The target is the MPN domain of the UPF0758 protein Mbur_0382 from Methanococcoides burtonii. The site is a largely helical surface where a hydrophobic patch lies beside basic side chains, and the binder is an 89-residue minibinder. All structures and binding outcomes described here come from computational prediction, and none is measured experimentally.

Target sequence: KIRSANDVYSLLYPRHRELKKEHLTALYLDTKNNIIKEEVISIGSLNANIVHPREVFKSALMESSASVILTHNHPSGDPAPSREDIAVTEKLVEGGKILGISVLDHVIIGDGRYVSLKEEGYI

Starting binder sequence: SNYPRYTRAEIRARLNVLRPILLEIQVRHGVDPDALDREIERSEGNLVDGAMALVDAALHFVFDPNVPATADEYEVLRQLTILHGQLRQ

A model of the two together, with the target as the first chain:
């Protein structure tokens, strides 16, 4: 059950702290913010041309999701968002508005800390 | 509430109306219409899987980076999503 960006961080940091590449993951949520599916969307440097909203939202629709939370790790340990992180987020937020499946947040996981793009005002 | 709850028969009838519209849209977007027909055949007898195949085809058009979707194309996706969602409830 996800109530905040800290919940996302607490869930995923232990699983992803040793990863050498960026993994963009979608957390598909029901109306009560329970995670109903976790899916790795891409591996490697985040790129708006590689991340395809169709694939994310097809999975969301197949699971009857109310909303989606995005998360990815920065192997550098610095969770500061790049321009591509923001561009991917904007692309998926727009897709979610079309479909009525909200992208609630994008949580970037560093080493011992995180950045929530929702808290930073990008969403 | 924007949409009534449809019966399964009503959903089937609405999907049958939307299917030829999707085929015309596929031609405008350069997408192979035979792929949709094959997916629908693979879903034979399963209304939920058939509806999802139509939703998937529409997602392809709406998120086409090369050809902007029209307002009517967005509306087709929206209707398909509602029908598919009701089948899964």

The starting design meets the site with its third and fourth helices. They cover the target's nonpolar Pro53, Leu61, Met62, Ile98 and Leu99, along with its positively charged Arg54 and Lys58. Each step makes one or more mutations in the current lead, the best binder up to that point.

## Step 1: Thr81Tyr

Thr81, on the binder's fourth helix, only grazes target Leu61 and Leu99. With tyrosine in its place, predicted binding is weaker, and the starting design remains the current lead. The variant has no reliable placement on the target, possibly because the large ring does not fit between the two proteins.

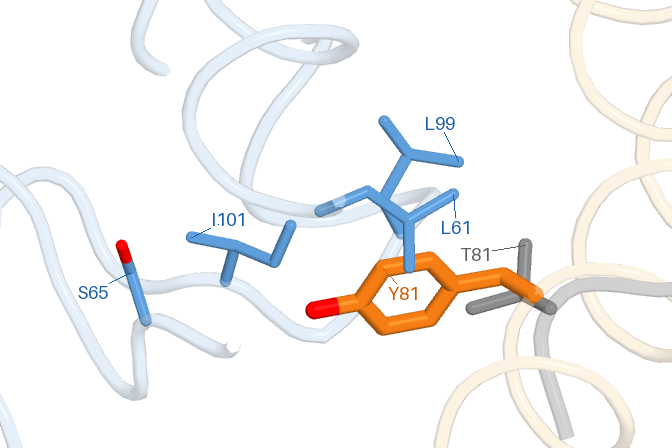
Thr81Tyr near target Leu61, Ser65, Leu99 and Ile101, with the old side chain in gray, the new one in orange and target residues in blue. The close-ups each come from a single predicted structure, whose polar contacts are dashed; the discussion ignores those that don't recur across predictions.

## Step 2: Asp56Leu

Asp56, on the binder's third helix, forms salt bridges with target Arg54 and Lys58. The leucine variant scores about level with the current lead and is not kept. Leucine rests against target Lys58, but the salt bridges disappear, as does binder Met52's contact with that lysine. Nonpolar packing may offset the lost charge pairing in this background.

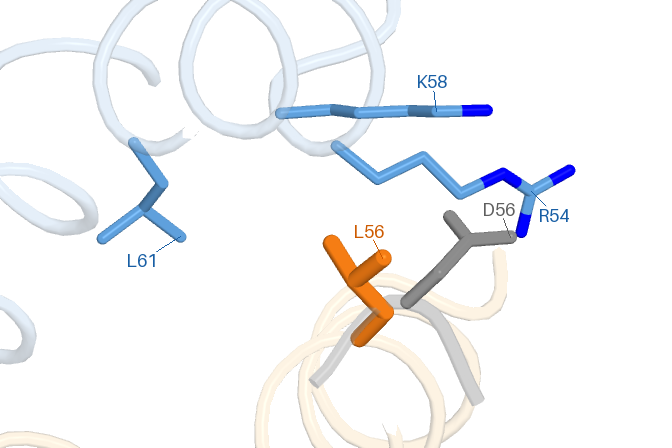
Asp56Leu with target Arg54, Lys58 and Leu61.

## Step 3: Leu59Tyr, Leu77Tyr and Thr81Phe

Three binder positions become aromatic together. Beforehand, Leu59 lies against target Arg54, Lys58, Leu61 and Leu99, while binder Leu77 touches target Leu99 and binder Thr81 makes only marginal contact. Predicted binding is far weaker, and the mutations are dropped. No dependable binding geometry emerges. The rings may overcrowd the interface, although this step cannot assign the loss to any one of them.

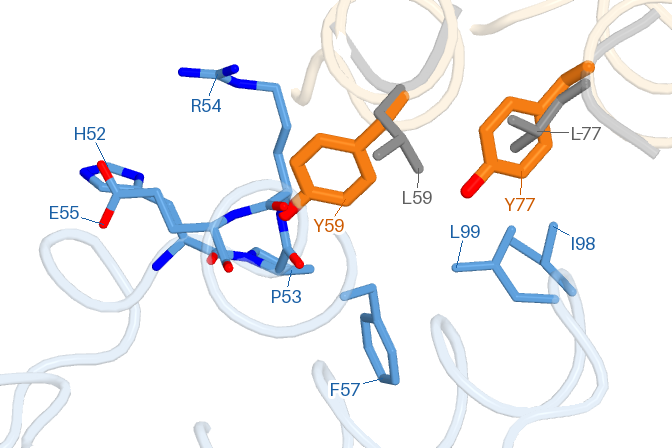
Leu59Tyr and Leu77Tyr, overlaid on the earlier design's pose, among target residues including Arg54, Phe57, Ile98 and Leu99.

## Step 4: Leu77Arg

Arginine replaces Leu77, which reaches from the binder's fourth helix to target Leu99. The variant scores far below the current lead, so leucine stays. Its position on the target is uncertain, plausibly because a long, charged side chain is a poor partner for this nonpolar surface.

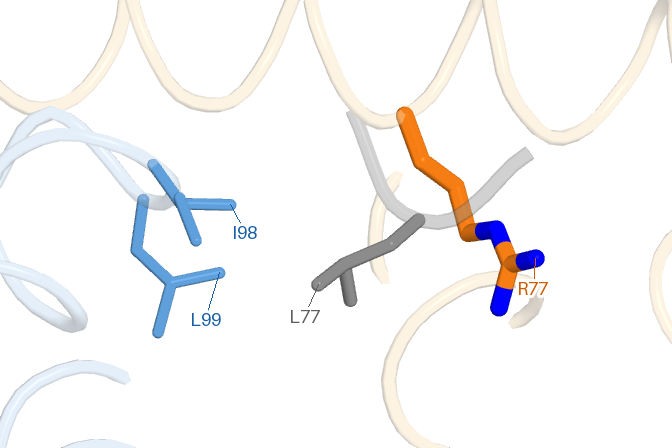
Leu77Arg beside target Ile98 and Leu99.

## Step 5: Val62Arg

Val62, on the binder's third helix, sits against target Ile98. Changing it to arginine makes predicted binding much weaker, and valine is retained. The complex is too uncertain to show new contacts, but the added bulk and charge probably suit the isoleucine less well than compact valine does.

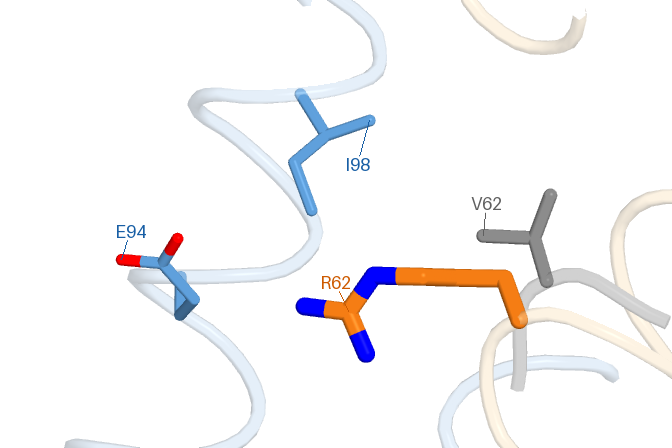
Val62Arg with target Glu94 and Ile98.

## Step 6: Phe63His

Phe63, on the binder's third helix, nestles among target Pro53, Arg54, Gly95 and Leu99. The histidine variant scores far below the current lead and is set aside. It finds no well-defined pose, which suggests that a smaller, more polar ring cannot replace phenylalanine in this mostly hydrophobic spot.

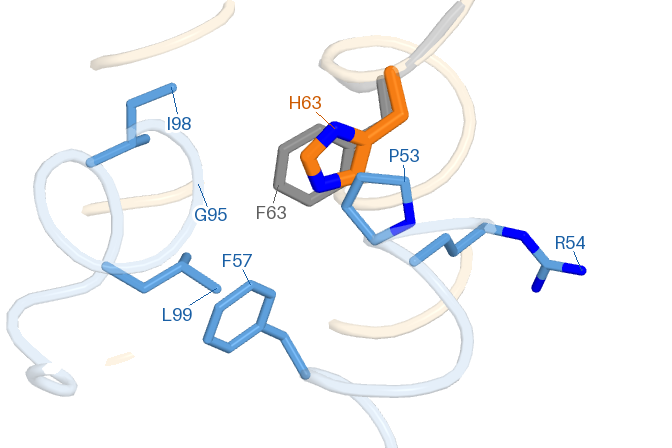
Phe63His, overlaid on the earlier design's pose, with target Pro53, Arg54, Phe57, Gly95, Ile98 and Leu99.

## Step 7: Leu59Met

Leu59, on the binder's third helix, contacts target Arg54, Lys58, Leu61 and Leu99. Methionine here gives stronger predicted binding, and the variant becomes the current lead.

Met59 keeps those partners except target Leu99. Elsewhere, binder Met52 gains contact with target Leu61, and binder His60 eases away from target Arg54. The flexible, unbranched side chain may let the helix settle more comfortably while keeping the position hydrophobic.

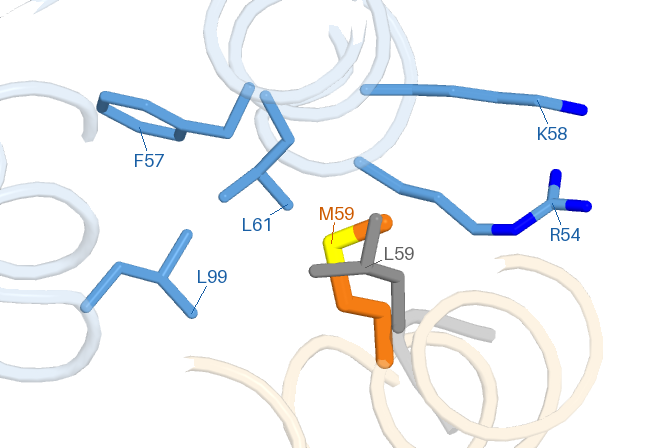
Leu59Met among target Arg54, Phe57, Lys58, Leu61 and Leu99.

## Step 8: Asp56Leu with Met59

Binder Asp56, still paired with target Arg54 and Lys58, again becomes leucine. This time the variant scores below the current lead, so aspartate stays.

Leucine touches target Lys58 without the salt bridges, and binder Met52 and Met59 both lose that lysine. Binder His84 also loses target Leu61, although binder Met59 gains target Leu99. This wider rearrangement may explain why a mutation that is neutral in step 2 has a cost here.

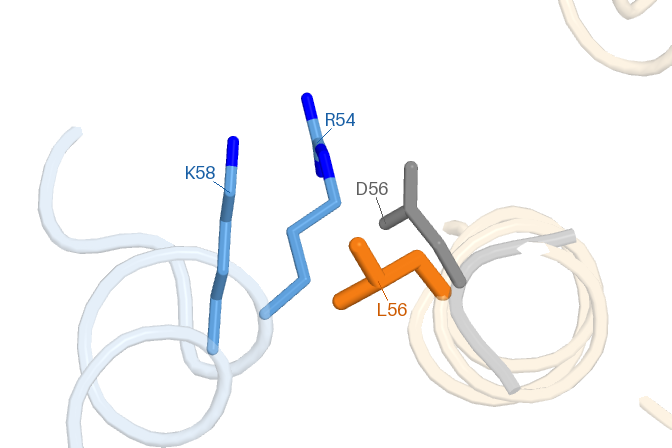
Asp56Leu beside target Arg54 and Lys58.

## Step 9: Leu77Tyr

In the current lead, binder Leu77 touches both Ile98 and Leu99 of the target. Predicted binding is far weaker with tyrosine, and the mutation is discarded. The variant cannot be placed with confidence. Together with step 4, this suggests that the position suits a moderately sized aliphatic side chain better than a larger one with a polar tip.

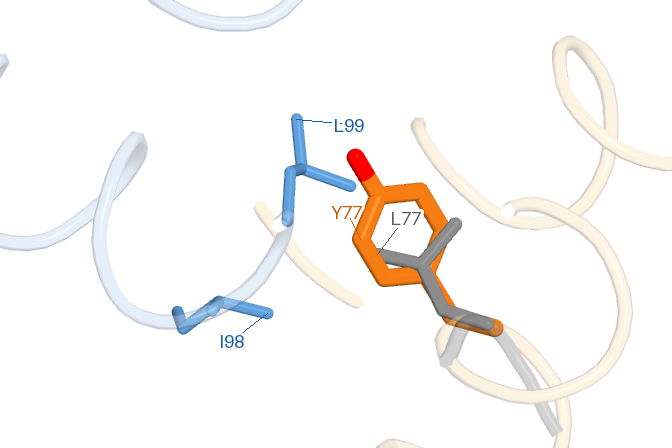
Leu77Tyr, overlaid on the earlier design's pose, with target Ile98 and Leu99.

## Step 10: Asp56Thr

Threonine replaces binder Asp56, the charge partner of target Arg54 and Lys58. The result scores far below the current lead and is not carried forward. Threonine forms no salt bridge and only brushes target Lys58. It seems to supply neither aspartate's charge nor leucine's packing, which would account for the larger loss.

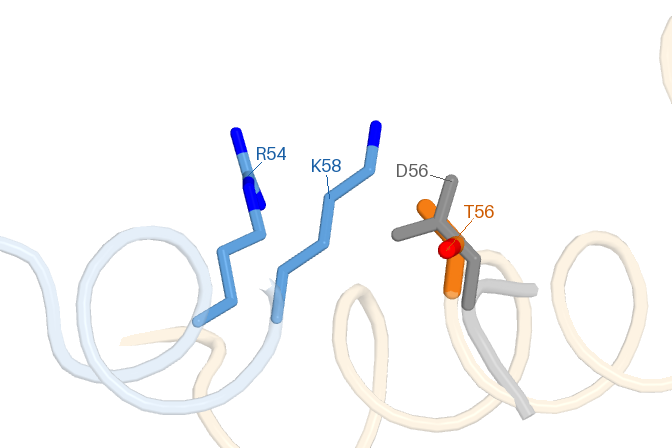
Asp56Thr with target Arg54 and Lys58.

## Step 11: Asp56Ala, His60Arg and Phe63Tyr

All three binder positions face target Arg54: Asp56 forms a salt bridge to it, His60 skims it, and Phe63 lies against it and the adjoining hydrophobic patch. Predicted binding is much weaker, leaving the current lead unchanged. No trustworthy pose results. Lost charge pairing, repulsion between arginines and a buried hydroxyl are all possible causes, and the step does not separate them.

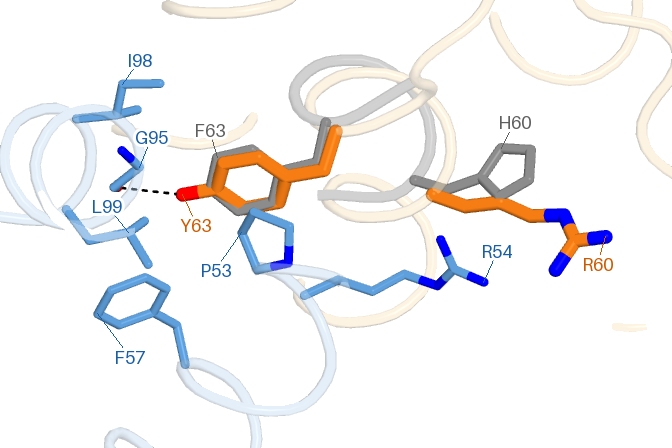
Phe63Tyr and His60Arg with target Pro53, Arg54, Phe57, Gly95, Ile98 and Leu99.

## Step 12: His84Tyr

His84, on the binder's fourth helix, leans on target Leu61. The tyrosine variant scores above the current lead and replaces it.

Tyr84 touches the same leucine, and its larger ring may cover it better. The contacts do not fully explain the gain, however. Binder Met52 and Met59 lose target Met62 and Leu61 respectively, and binder Arg88 loses its hydrogen bond to target Ser64.

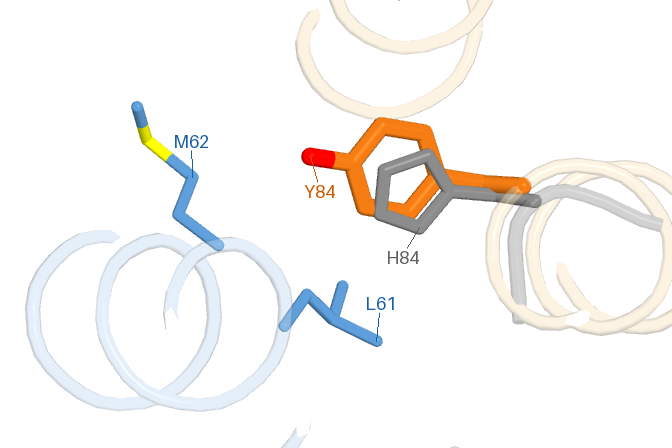
His84Tyr beside target Leu61 and Met62.

## Step 13: Met59Gln

Binder Met59 now lies along target Arg54 and Lys58. With glutamine there, predicted binding is far weaker, so methionine remains. The variant has no convincing docked arrangement. Because glutamine is close to methionine in size and leucine is also tolerated, polarity is the likely problem.

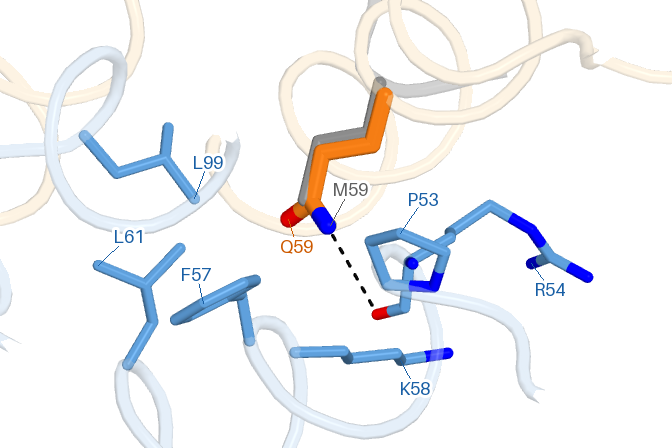
Met59Gln among target Pro53, Arg54, Phe57, Lys58, Leu61 and Leu99.

## Step 14: Gly85Lys

Gly85, on the binder's fourth helix, has no consistent contact with the target. Lysine makes predicted binding stronger and is carried into the current lead.

The new side chain runs along target Leu61 and Ile101 and hydrogen bonds to the backbone of target Leu99 and Gly100. Lysine appears well matched to this junction of helix and loop, with a hydrocarbon stem for the nonpolar residues and an amino group for backbone carbonyls. Replacing glycine may also steady the binder's helix.

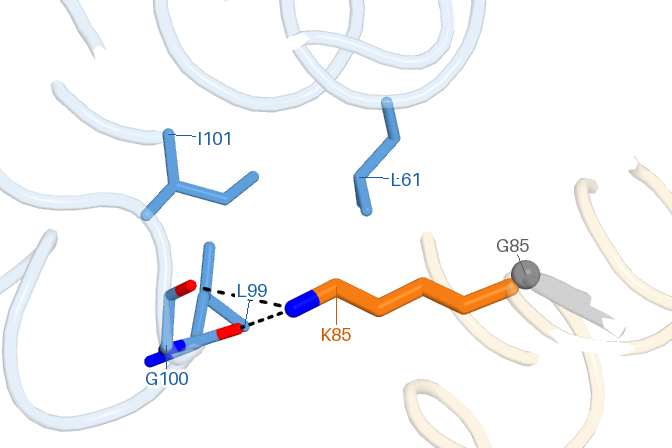
Gly85Lys with target Leu61, Leu99, Gly100 and Ile101.

## Step 15: Gln26Ala, His60Ala and Tyr74Lys

Gln26, on the binder's first helix, makes no lasting target contact. Binder His60 just reaches target Arg54, and Tyr74, on the binder's fourth helix, rests on target Ile98. The combined variant scores above the current lead, and all three mutations are kept.

Lys74 preserves the contact with target Ile98 and adds a salt bridge to target Glu94. Binder Ala60 fits against target Arg54, while binder Ala26 stays out of the interface. Binder Met59 also picks up target Phe57 and Leu61, and binder Arg88 gains a hydrogen bond to that leucine's backbone. The salt bridge and closer packing are plausible contributors, but no mutation is tested alone.

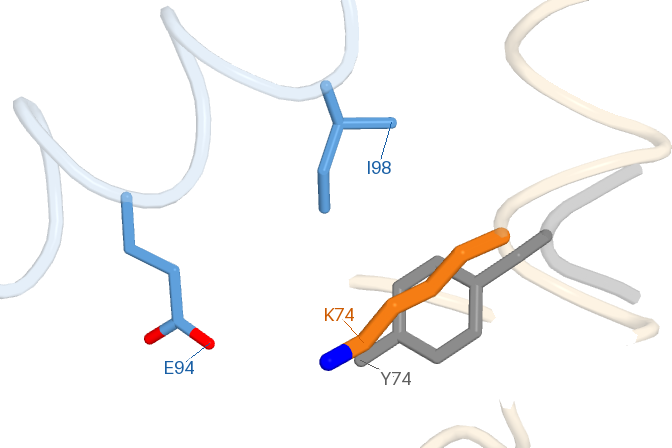
Tyr74Lys beside target Glu94 and Ile98.

## Step 16: Arg88Met

In the current lead, Arg88, near the binder's C-terminus, hydrogen bonds to target Ser64 and the backbone of target Leu61 and Met62. Predicted binding is essentially unchanged with methionine, and arginine is retained. Met88 makes only glancing contact with target Met62 and Ser64. The lost hydrogen bonds may be worth little because water competes for them at the interface edge.

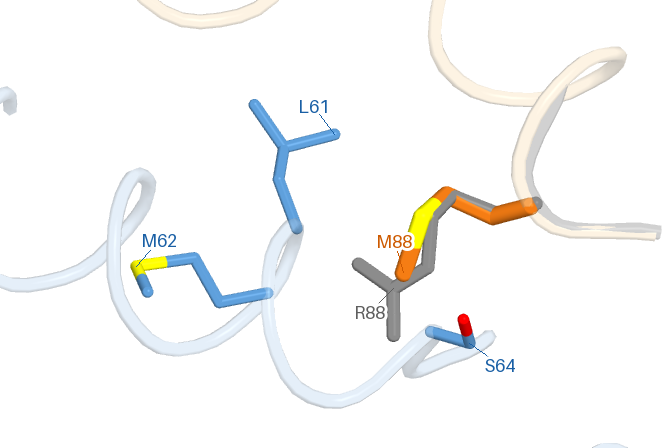
Arg88Met with target Leu61, Met62 and Ser64.

## Step 17: Thr81Ala

Binder Thr81 now sits against target Leu99. The alanine variant scores about the same as the current lead and is not adopted. Alanine keeps that contact, although binder Arg88 loses its hydrogen bonds to target Leu61 and Ser64. Given the tyrosine result in step 1, small size seems to matter more here than threonine's hydroxyl.

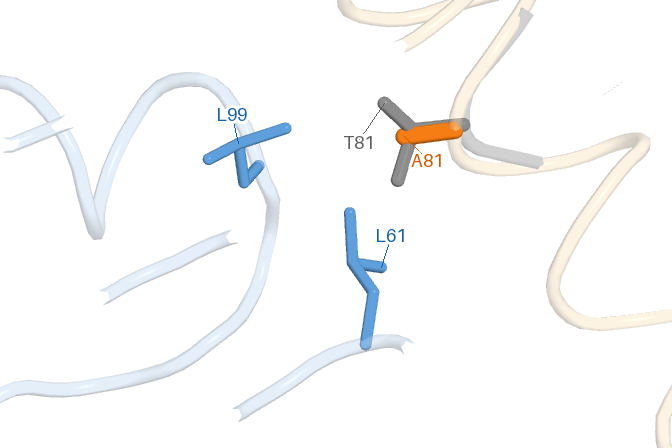
Thr81Ala beside target Leu61 and Leu99.

## The resulting design and the target's preferences

The best design is the one from step 15, which scores far above the start. It carries Gln26Ala, Leu59Met, His60Ala, Tyr74Lys, His84Tyr and Gly85Lys.

Final binder sequence: SNYPRYTRAEIRARLNVLRPILLEIAVRHGVDPDALDREIERSEGNLVDGAMALVDAAMAFVFDPNVPATADEKEVLRQLTILYKQLRQ

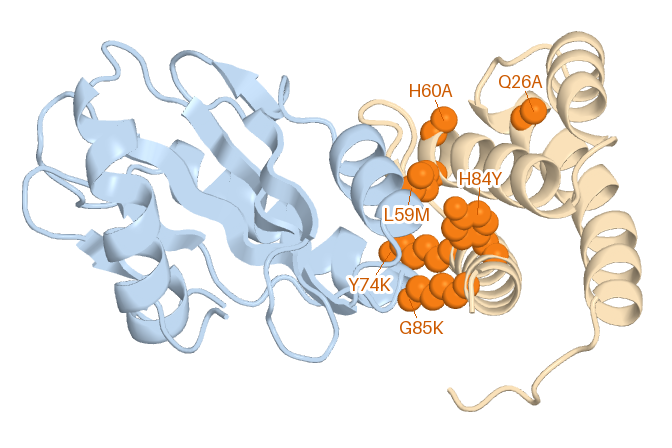
The whole final complex, with the target in pale blue, the binder in pale orange and side chains that differ from the start as orange spheres.

The predictions favor a hydrophobic center made of binder Met59, Phe63 and Leu77, set against target Phe57, Leu61, Ile98 and Leu99. Beside it, they favor a small residue at binder position 81 and tyrosine at 84. Charged binder residues fit where they have specific partners: Asp56 with target Arg54 and Lys58, and binder Lys85 with the target backbone at Leu99 and Gly100. Binder Lys74, which pairs with target Glu94, and binder Ala60 are supported only as part of a combination, while the hydrogen bonds of binder Arg88 appear dispensable.

On the same predictions, a binder should avoid polar replacements at positions 59 and 63, arginine at 62 or 77, and tyrosine at 77 or 81. It should also keep the aspartate at 56, since no tested replacement improves on it.